A nanobody against a DUF1573 domain-containing protein, followed mutation by mutation

The target is a DUF1573 domain-containing protein from Flavobacteriaceae, possibly one domain of a longer chain, and the binder is a nanobody. Every structure and every binding effect described here was calculated by a model; none was measured at the bench, so whether any of these designs really binds is unknown.

Target sequence: MKTYISIIIFMLAGLGTITAQNAAKFEFKAEVIDYGDIQKGSDGTQIFTFKNIGDSPLIIENVYSSCGCTVPTWTKSAVAPGKSGEIKVKYDTDIVGPIRRTITIYSNADESPKAIKIKGRVMEPIN

Starting nanobody: QVQLQESGGGLVQAGGSLRLSCAASGNISSIFMAGWYRQAPGKEREFVASITGSGITVYADSVKGRFTISRDNAKNTVYLQMNSLKPEDTAVYYCAVNAVLRGAPLPEGRYWGQGTQVTVSS

Predicted starting complex, target first:
């Protein structure tokens, strides 16, 4: 009965040091979207568009946001090399004050997790 | 810390089958994305297959229909069933996972195994 246990014992440099090449890879049109100054209660929706510039299909497992964002909607199907996908985020514009939030993307891409950001300010009503 | 231990590699004749396993151990609360990659001598590492936490699978064109990735979340283990093996499949196979460490809010980066050799003779 042959086992490969001896192969494992000899190799101590199991660093997994290697960043995967030829993986799926994000190219975002913009990694930061600035709302600017917006009114309380306005539409807080922003869309991040990305292209898969890698050599393998890109699949997003999950997208997380810091507090104040609603759950993002994103392209659920695999994005083939050279094709594009979207991540839609919605900020709660009933929260007056500065907008500063990070959206974290878990995927099979070379960089995972991947961070994208929103910034801006929700203004108080004048009256 | 997370350690990934691949097993199941070896020498097999063309047309044969192997099943690779990747057991994750350490201070892990969960595994999200998992995948298999391979590197032949003198070539860049290439993507083979991936699977989400919910079970959605993606395959490279070169292995589609022959390889099946699966996972057992209770055992923190990822599998690659390789059928109809070809000499072109000869490579070191690496598993990779995104894992959430116990006490951490979100995982950072990707964890890799040491690799297991698969050799397919003609």
């Amino acid at each position: 009965m042959k086992t490969y246990i001896s192969i494992i014992i000899f190799m101590l440099a199991g660093l997994g040091t290697i960043t995967a090449q030829n993986a799926a890879k994000f190219e975002f049109k913009a990694e930061v979207i600035d709302y600017g100054d917006i009114q309380k209660g306005s539409d807080g929706t922003q869309i991040f568009t990305f292209k898969n510039i890698g050599d393998s299909p890109l699949i997003i497992e999950n997208v997380y946001s810091s507090c104040g964002c609603t759950v993002p909607t994103w392209t659920k199907s695999a994005v083939a090399p050279g094709k594009s996908g979207e991540i839609k985020v919605k900020y709660d514009t009933d929260i007056v004050g500065p907008i500063r939030r990070t959206i974290t993307i878990y995927s099979n891409a070379d960089e995972s997790p991947k961070a994208i950001k929103i910034k801006g300010r929700v203004m108080e009503p004048i009256n | 810390q997370v350690q990934l231990q691949e097993s199941g590699g070896g020498l097999v004749q063309a047309g044969g089958s192997l099943r690779l396993s990747c057991a994750a151990s350490g201070n892990i609360s969960s595994i999200f994305m998992a995948g298999w990659y391979r590197q032949a001598p003198g070539k860049e590492r290439e993507f083979v297959a991936s699977i989400t936490g919910s079970g959605i699978t993606v395959y490279a064109d070169s292995v589609k229909g022959r390889f099946t990735i699966s996972r057992d979340n209770a055992k923190n283990t990822v599998y690659l069933q390789m059928n109809s093996l070809k000499p072109e499949d000869t490579a070191v196979y690496y598993c990779a996972v995104n894992a959430v460490l116990r006490g951490a809010p979100l995982p950072e980066g990707r964890y890799w195994g040491q690799g297991t050799q698969v050799t397919v003779s003609s």

In the starting model, the nanobody sat across two kinds of surface on the target: strand residues Glu61, Tyr64, Tyr106 and Ser107, and the loops around them. From CDR1, Phe32 packed against Glu61 and Tyr64, while Met33 lay against Glu61, Ser107 and Asn108 and made a backbone hydrogen bond to Glu61. In CDR2, Ser50 hydrogen-bonded to Asn108, Gly53 reached Glu61 through its backbone, and Ile56 and Val58 covered Ile59, with Val58 also touching Pro57. CDR3 placed Leu106 on Tyr64 and Pro107 on Tyr106, and the side chain of Arg110 hydrogen-bonded to the target's backbone at Ser107 and Ala109. Framework residues Tyr37, Glu44 and Phe47 added contacts to Ala20, Gln21 and Ser56. This was the first baseline.

The first step was E108A, in CDR3. It was predicted to impair binding, by a plain margin, and the baseline stayed as it was. Glu108 had only grazed the target's Pro113, and with alanine there the model found no placement it could trust. So slight a contact does not explain the loss. Removing the negative charge may have mattered in some other way, but the model does not show how.

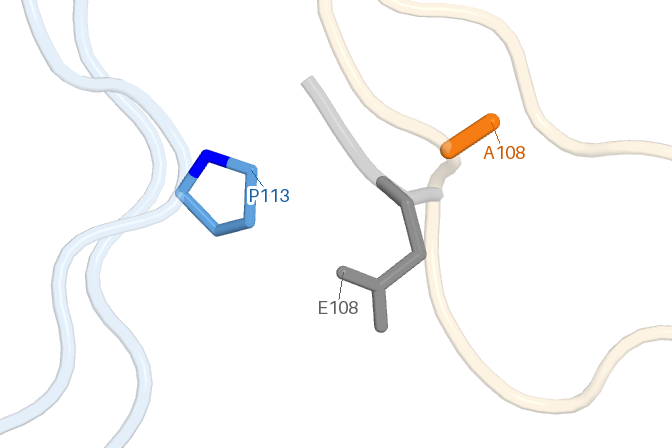
Close-up of E108A laid onto the earlier design's pose, with the old side chain in gray, the new one in orange and the target's Pro113 in blue. Each close-up shows one of several predicted models, with close polar atoms joined by dashes; the description keeps to bonds found in a majority of the models.

Next came L106I, also in CDR3. Predicted affinity rose plainly, and the mutation was carried forward into a new baseline. The isoleucine kept the packing on the target's Tyr64 that leucine had made, as expected from two greasy side chains of equal size. Around it, Asn98 gained a hydrogen bond to Ser112, and Arg110 now packed on Ser112 and bonded to the backbone of Asp110. Those new polar contacts may account for the gain, although Met33 lost its packing on Glu61 and Val58 its contact with Ile59.

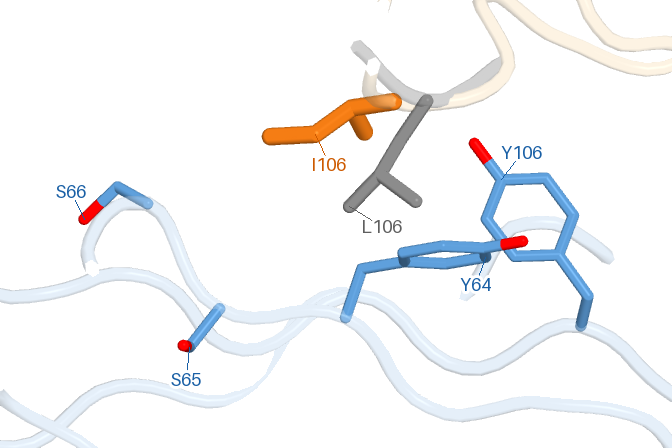
Close-up of L106I, with the old binder laid onto the new pose and the target's Tyr64, Ser65, Ser66 and Tyr106 drawn.

The third step, S50N, changed a CDR2 residue. It was predicted to be severely damaging, so the mutation was dropped. The small Ser50 had hydrogen-bonded to the target's Asn108; with asparagine, the complex lost any dependable arrangement. Asparagine is also polar and can hydrogen-bond, so its greater size is the likelier problem.

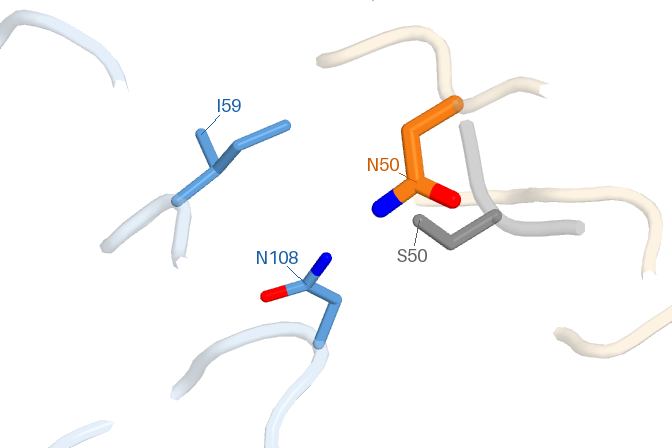
Close-up of S50N, with the target's Ile59 and Asn108 drawn.

M33S followed, in CDR1. Predicted affinity fell sharply, and the baseline did not change. Met33 had packed on the target's Ser107 and Asn108 while its backbone bonded to Glu61. Serine is short and polar, and the model could not settle on how the variant would bind. The loss of the long, greasy side chain is a reasonable explanation.

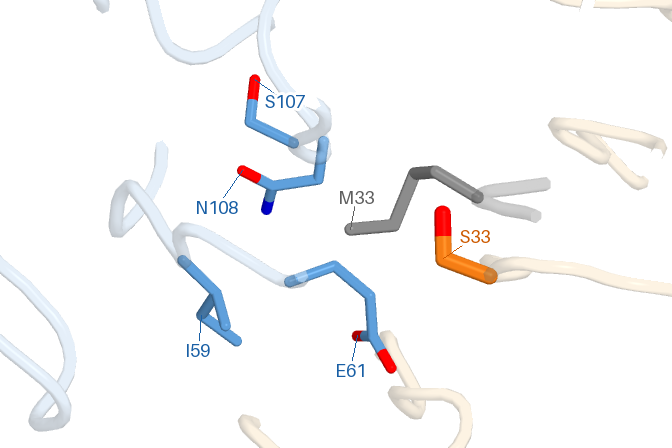
Close-up of M33S, with the target's Ile59, Glu61, Ser107 and Asn108 drawn.

In CDR3 again, G109F replaced a residue that has no side chain with a large aromatic one. The mutation was predicted to be strongly damaging and was not kept. Gly109 had made only marginal contact with the target's Pro113, so little was there to lose; more probably the bulky ring had no room, and no reliable pose emerged.

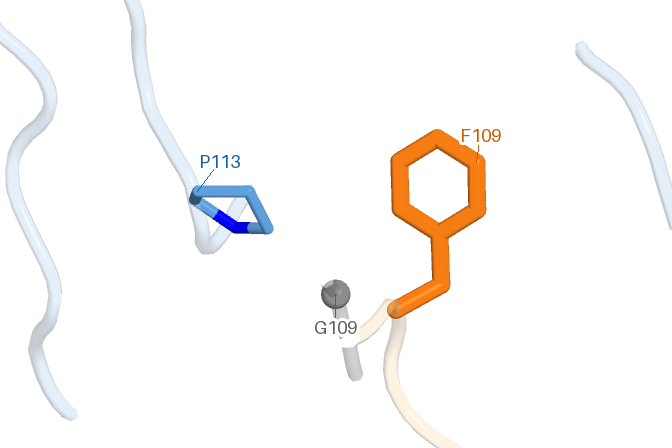
Close-up of G109F, with the target's Pro113 drawn.

The step after that was N98G, at the start of CDR3. It was predicted to impair binding badly, and the baseline stood. Asn98 had packed on the target's Tyr106 and hydrogen-bonded to Ser112. Glycine can do neither with a side chain, and the predicted binding mode fell apart, which suggests that this position needs a side chain to fill it.

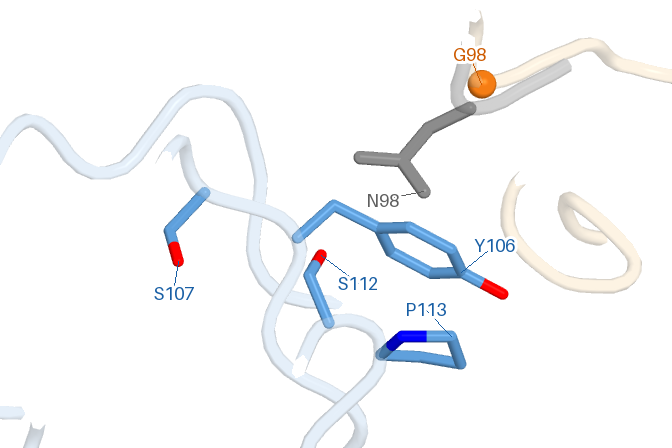
Close-up of N98G, with the target's Tyr106, Ser107, Ser112 and Pro113 drawn.

G53D put a negative charge into CDR2. It was predicted to be tolerated, with essentially no change in affinity, and the baseline was left alone. The backbone hydrogen bond from position 53 to the target's Glu61 survived, but the aspartate now sat close to that residue's like charge. Met33 regained packing on Glu61, while Arg110 lost its packing on Ser112. The repulsion expected between two acids may have been offset by the bond that remained.

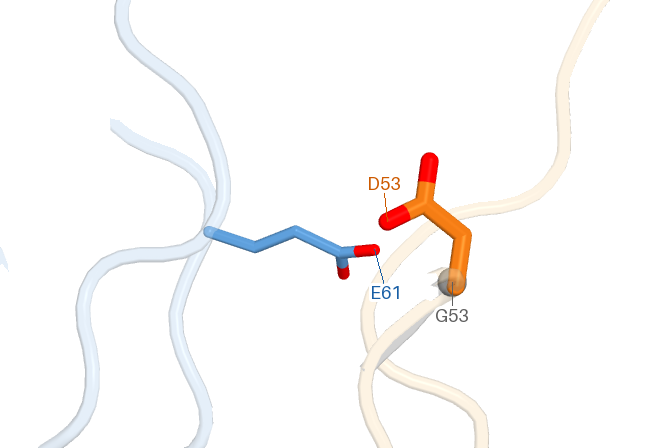
Close-up of G53D, with the target's Glu61 drawn.

P107S altered the middle of CDR3. Predicted affinity dropped steeply, and the mutation was rejected. Pro107 had packed on the target's Tyr64 and Tyr106 and made a backbone hydrogen bond to Tyr106. With serine the model gave no convincing pose. Serine is smaller and more polar, and it also lacks proline's rigidity; either difference could be responsible.

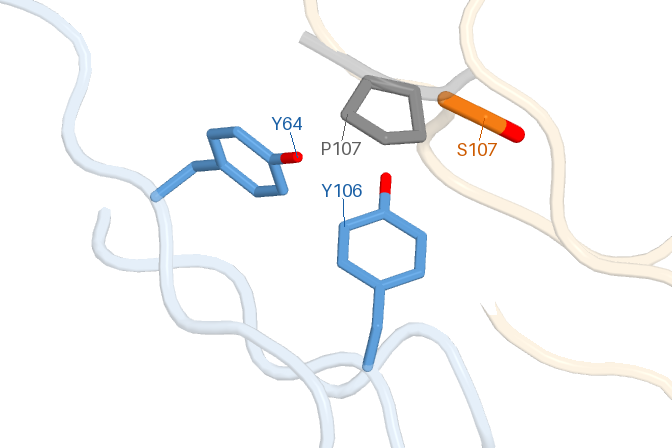
Close-up of P107S laid onto the earlier design's pose, with the target's Tyr64 and Tyr106 drawn.

With I56F the change was back in CDR2. It was predicted to make no real difference, so the baseline kept its isoleucine. Phenylalanine held the packing on the target's Ile59 and extended it to Ala78, and Phe32 picked up Asn62. In CDR3, however, Pro107 gave up its contacts with Tyr64 and Tyr106, and Pro105 packed on those two tyrosines instead. The extra reach of the ring seems to have been balanced by this reshuffling.

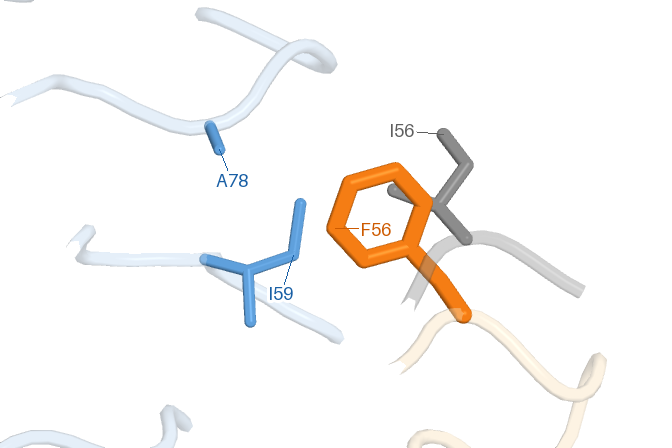
Close-up of I56F, with the target's Ile59 and Ala78 drawn.

N98F returned to the start of CDR3. It was predicted to be advantageous, a plain improvement, and it joined the baseline. Phenylalanine kept the packing on the target's Tyr106 and replaced asparagine's hydrogen bond to Ser112 with packing on the same residue. Elsewhere, Phe47 gained a backbone hydrogen bond to Asn22, while the bonds from Ser50 to Asn108, Glu46 to Asn22 and Met33 to Glu61 disappeared. A broad aromatic surface against Tyr106 probably outweighed those losses.

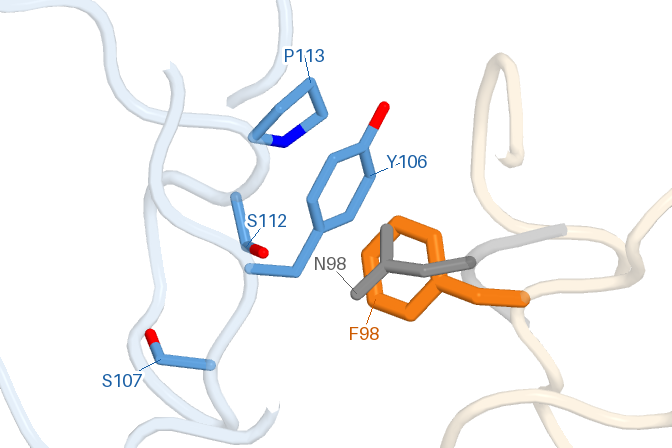
Close-up of N98F, with the target's Tyr106, Ser107, Ser112 and Pro113 drawn.

The same position was then tested with F98L. This was predicted to harm binding greatly, and Phe98 stayed. The ring had packed on the target's Tyr106 and Ser112; once leucine took its place, the model lost confidence in the whole complex. Leucine is greasy too, so hydrophobic character alone does not appear to be enough here, and the flat aromatic ring seems to matter.

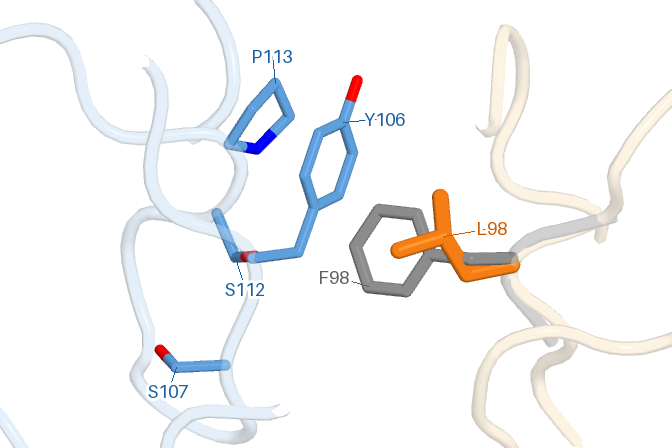
Close-up of F98L laid onto the earlier design's pose, with the target's Tyr106, Ser107, Ser112 and Pro113 drawn.

M33F revisited CDR1. Predicted affinity fell heavily, and the baseline was unchanged. Met33 by now packed on the target's Ile59, Glu61, Ser107 and Asn108. Phenylalanine is just as hydrophobic in kind but rigid and broader, and no steady pose came out. Together with the earlier serine, this hints that the site wants a greasy side chain slim and flexible enough to fit.

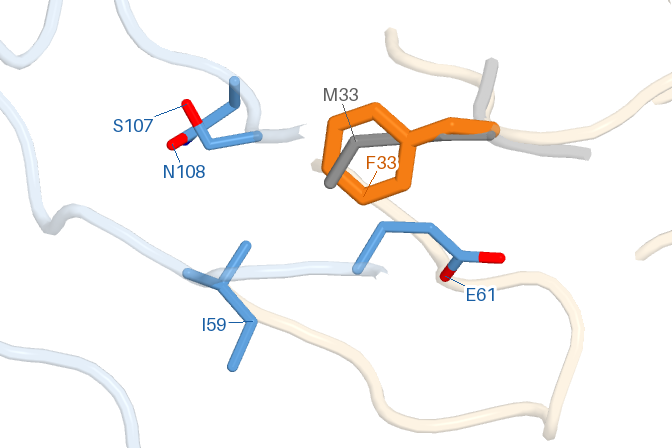
Close-up of M33F, with the target's Ile59, Glu61, Ser107 and Asn108 drawn.

Next door, F32L was tried. It was predicted to improve binding plainly, and it became part of the baseline. This is surprising on contacts alone: Phe32 had touched the target's Glu61, Asn62, Tyr64 and Tyr106, whereas Leu32 packed only on Glu61. In exchange, Met33 recovered its backbone hydrogen bond to Glu61, and Arg110 bonded to the backbone of Ser107. A smaller side chain may have let its neighbors settle better, but that is tentative.

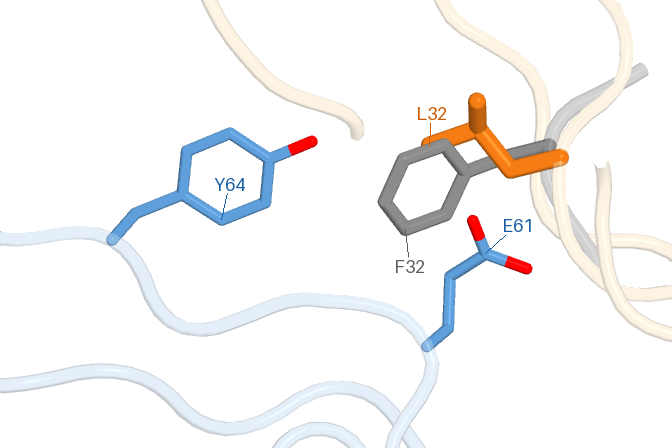
Close-up of F32L, with the old binder laid onto the new pose and the target's Glu61 and Tyr64 drawn.

Y111L lay at the end of CDR3. Predicted affinity rose plainly once more, and the mutation was carried forward. Neither the tyrosine nor the leucine held a steady contact with the target. Pro105 moved onto Tyr64 and Tyr106, while Ile106 and Pro107 let go of Tyr64 and Pro107 lost its backbone bond to Tyr106. That exchange does not clearly explain the gain.

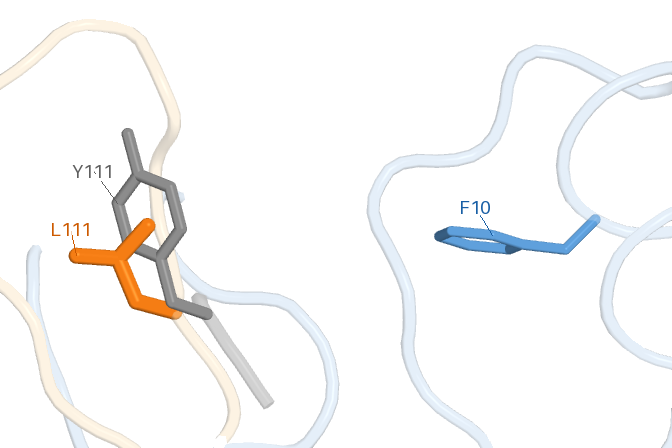
Close-up of Y111L, with the target's Phe10 drawn.

The last step was L32I, a change of shape without a change of size. It was predicted to be neutral, and Leu32 was retained. Isoleucine packed on the target's Glu61 just as leucine had. The backbone hydrogen bond from Met33 to Glu61 was lost, evidently at little predicted cost.

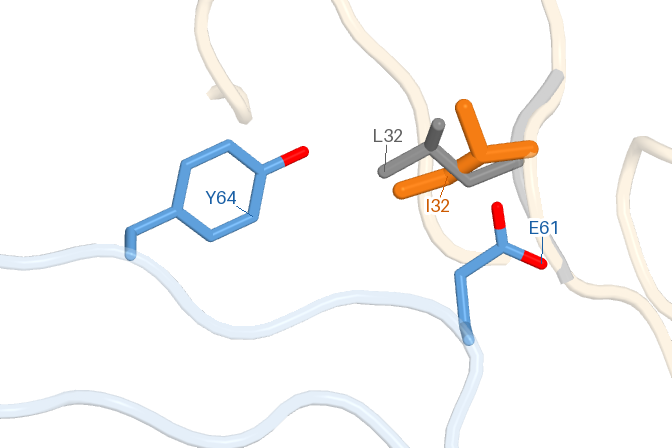
Close-up of L32I, with the old binder laid onto the new pose and the target's Glu61 and Tyr64 drawn.

The best design was therefore the starting nanobody carrying F32L+N98F+L106I+Y111L, with a predicted affinity far above the start and a confidently modelled interface.

Final nanobody: QVQLQESGGGLVQAGGSLRLSCAASGNISSILMAGWYRQAPGKEREFVASITGSGITVYADSVKGRFTISRDNAKNTVYLQMNSLKPEDTAVYYCAVFAVLRGAPIPEGRLWGQGTQVTVSS

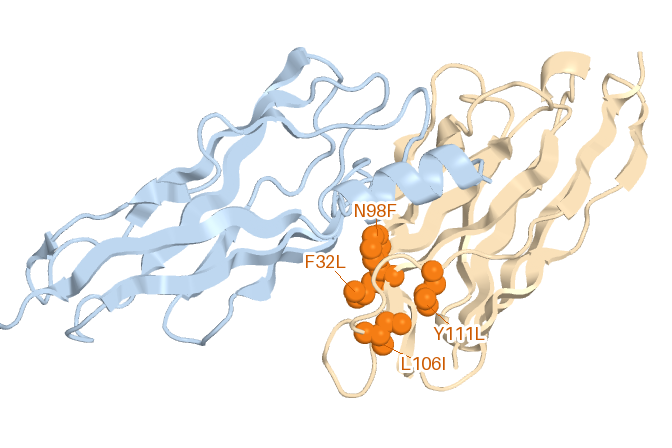
The whole final complex, with the target in pale blue, the binder in pale orange and the side chains that differ from the start as orange spheres.

What the predictions favor on this target is a close, mostly greasy fit over Ile59, Tyr64 and Tyr106, held at its edges by polar contacts. Position 98 carries much of it: an aromatic ring against Tyr106 and Ser112 was best, asparagine was workable, and glycine and leucine were both to be avoided. Position 33 favors methionine over either short, polar serine or bulky phenylalanine. Position 50 should stay small, since asparagine was badly tolerated, although the serine's hydrogen bond to Asn108 was lost in one improved model and so may not be essential.

At position 32, leucine was preferred to phenylalanine, and isoleucine did equally well. Position 56 accepts isoleucine or phenylalanine against Ile59, and position 53 accepts glycine or aspartate while its backbone holds Glu61, though a negative charge there brought no benefit. In CDR3, isoleucine at 106 was favored over leucine. Pro107 is best kept, perhaps as much for the loop's shape as for its contacts, which came and went without harm in other models. Gly109 should not be given a large ring, and Glu108 is better left alone, for reasons the contacts do not reveal. Leucine at 111 helped without touching the target, a reminder that some predicted gains come from outside the interface.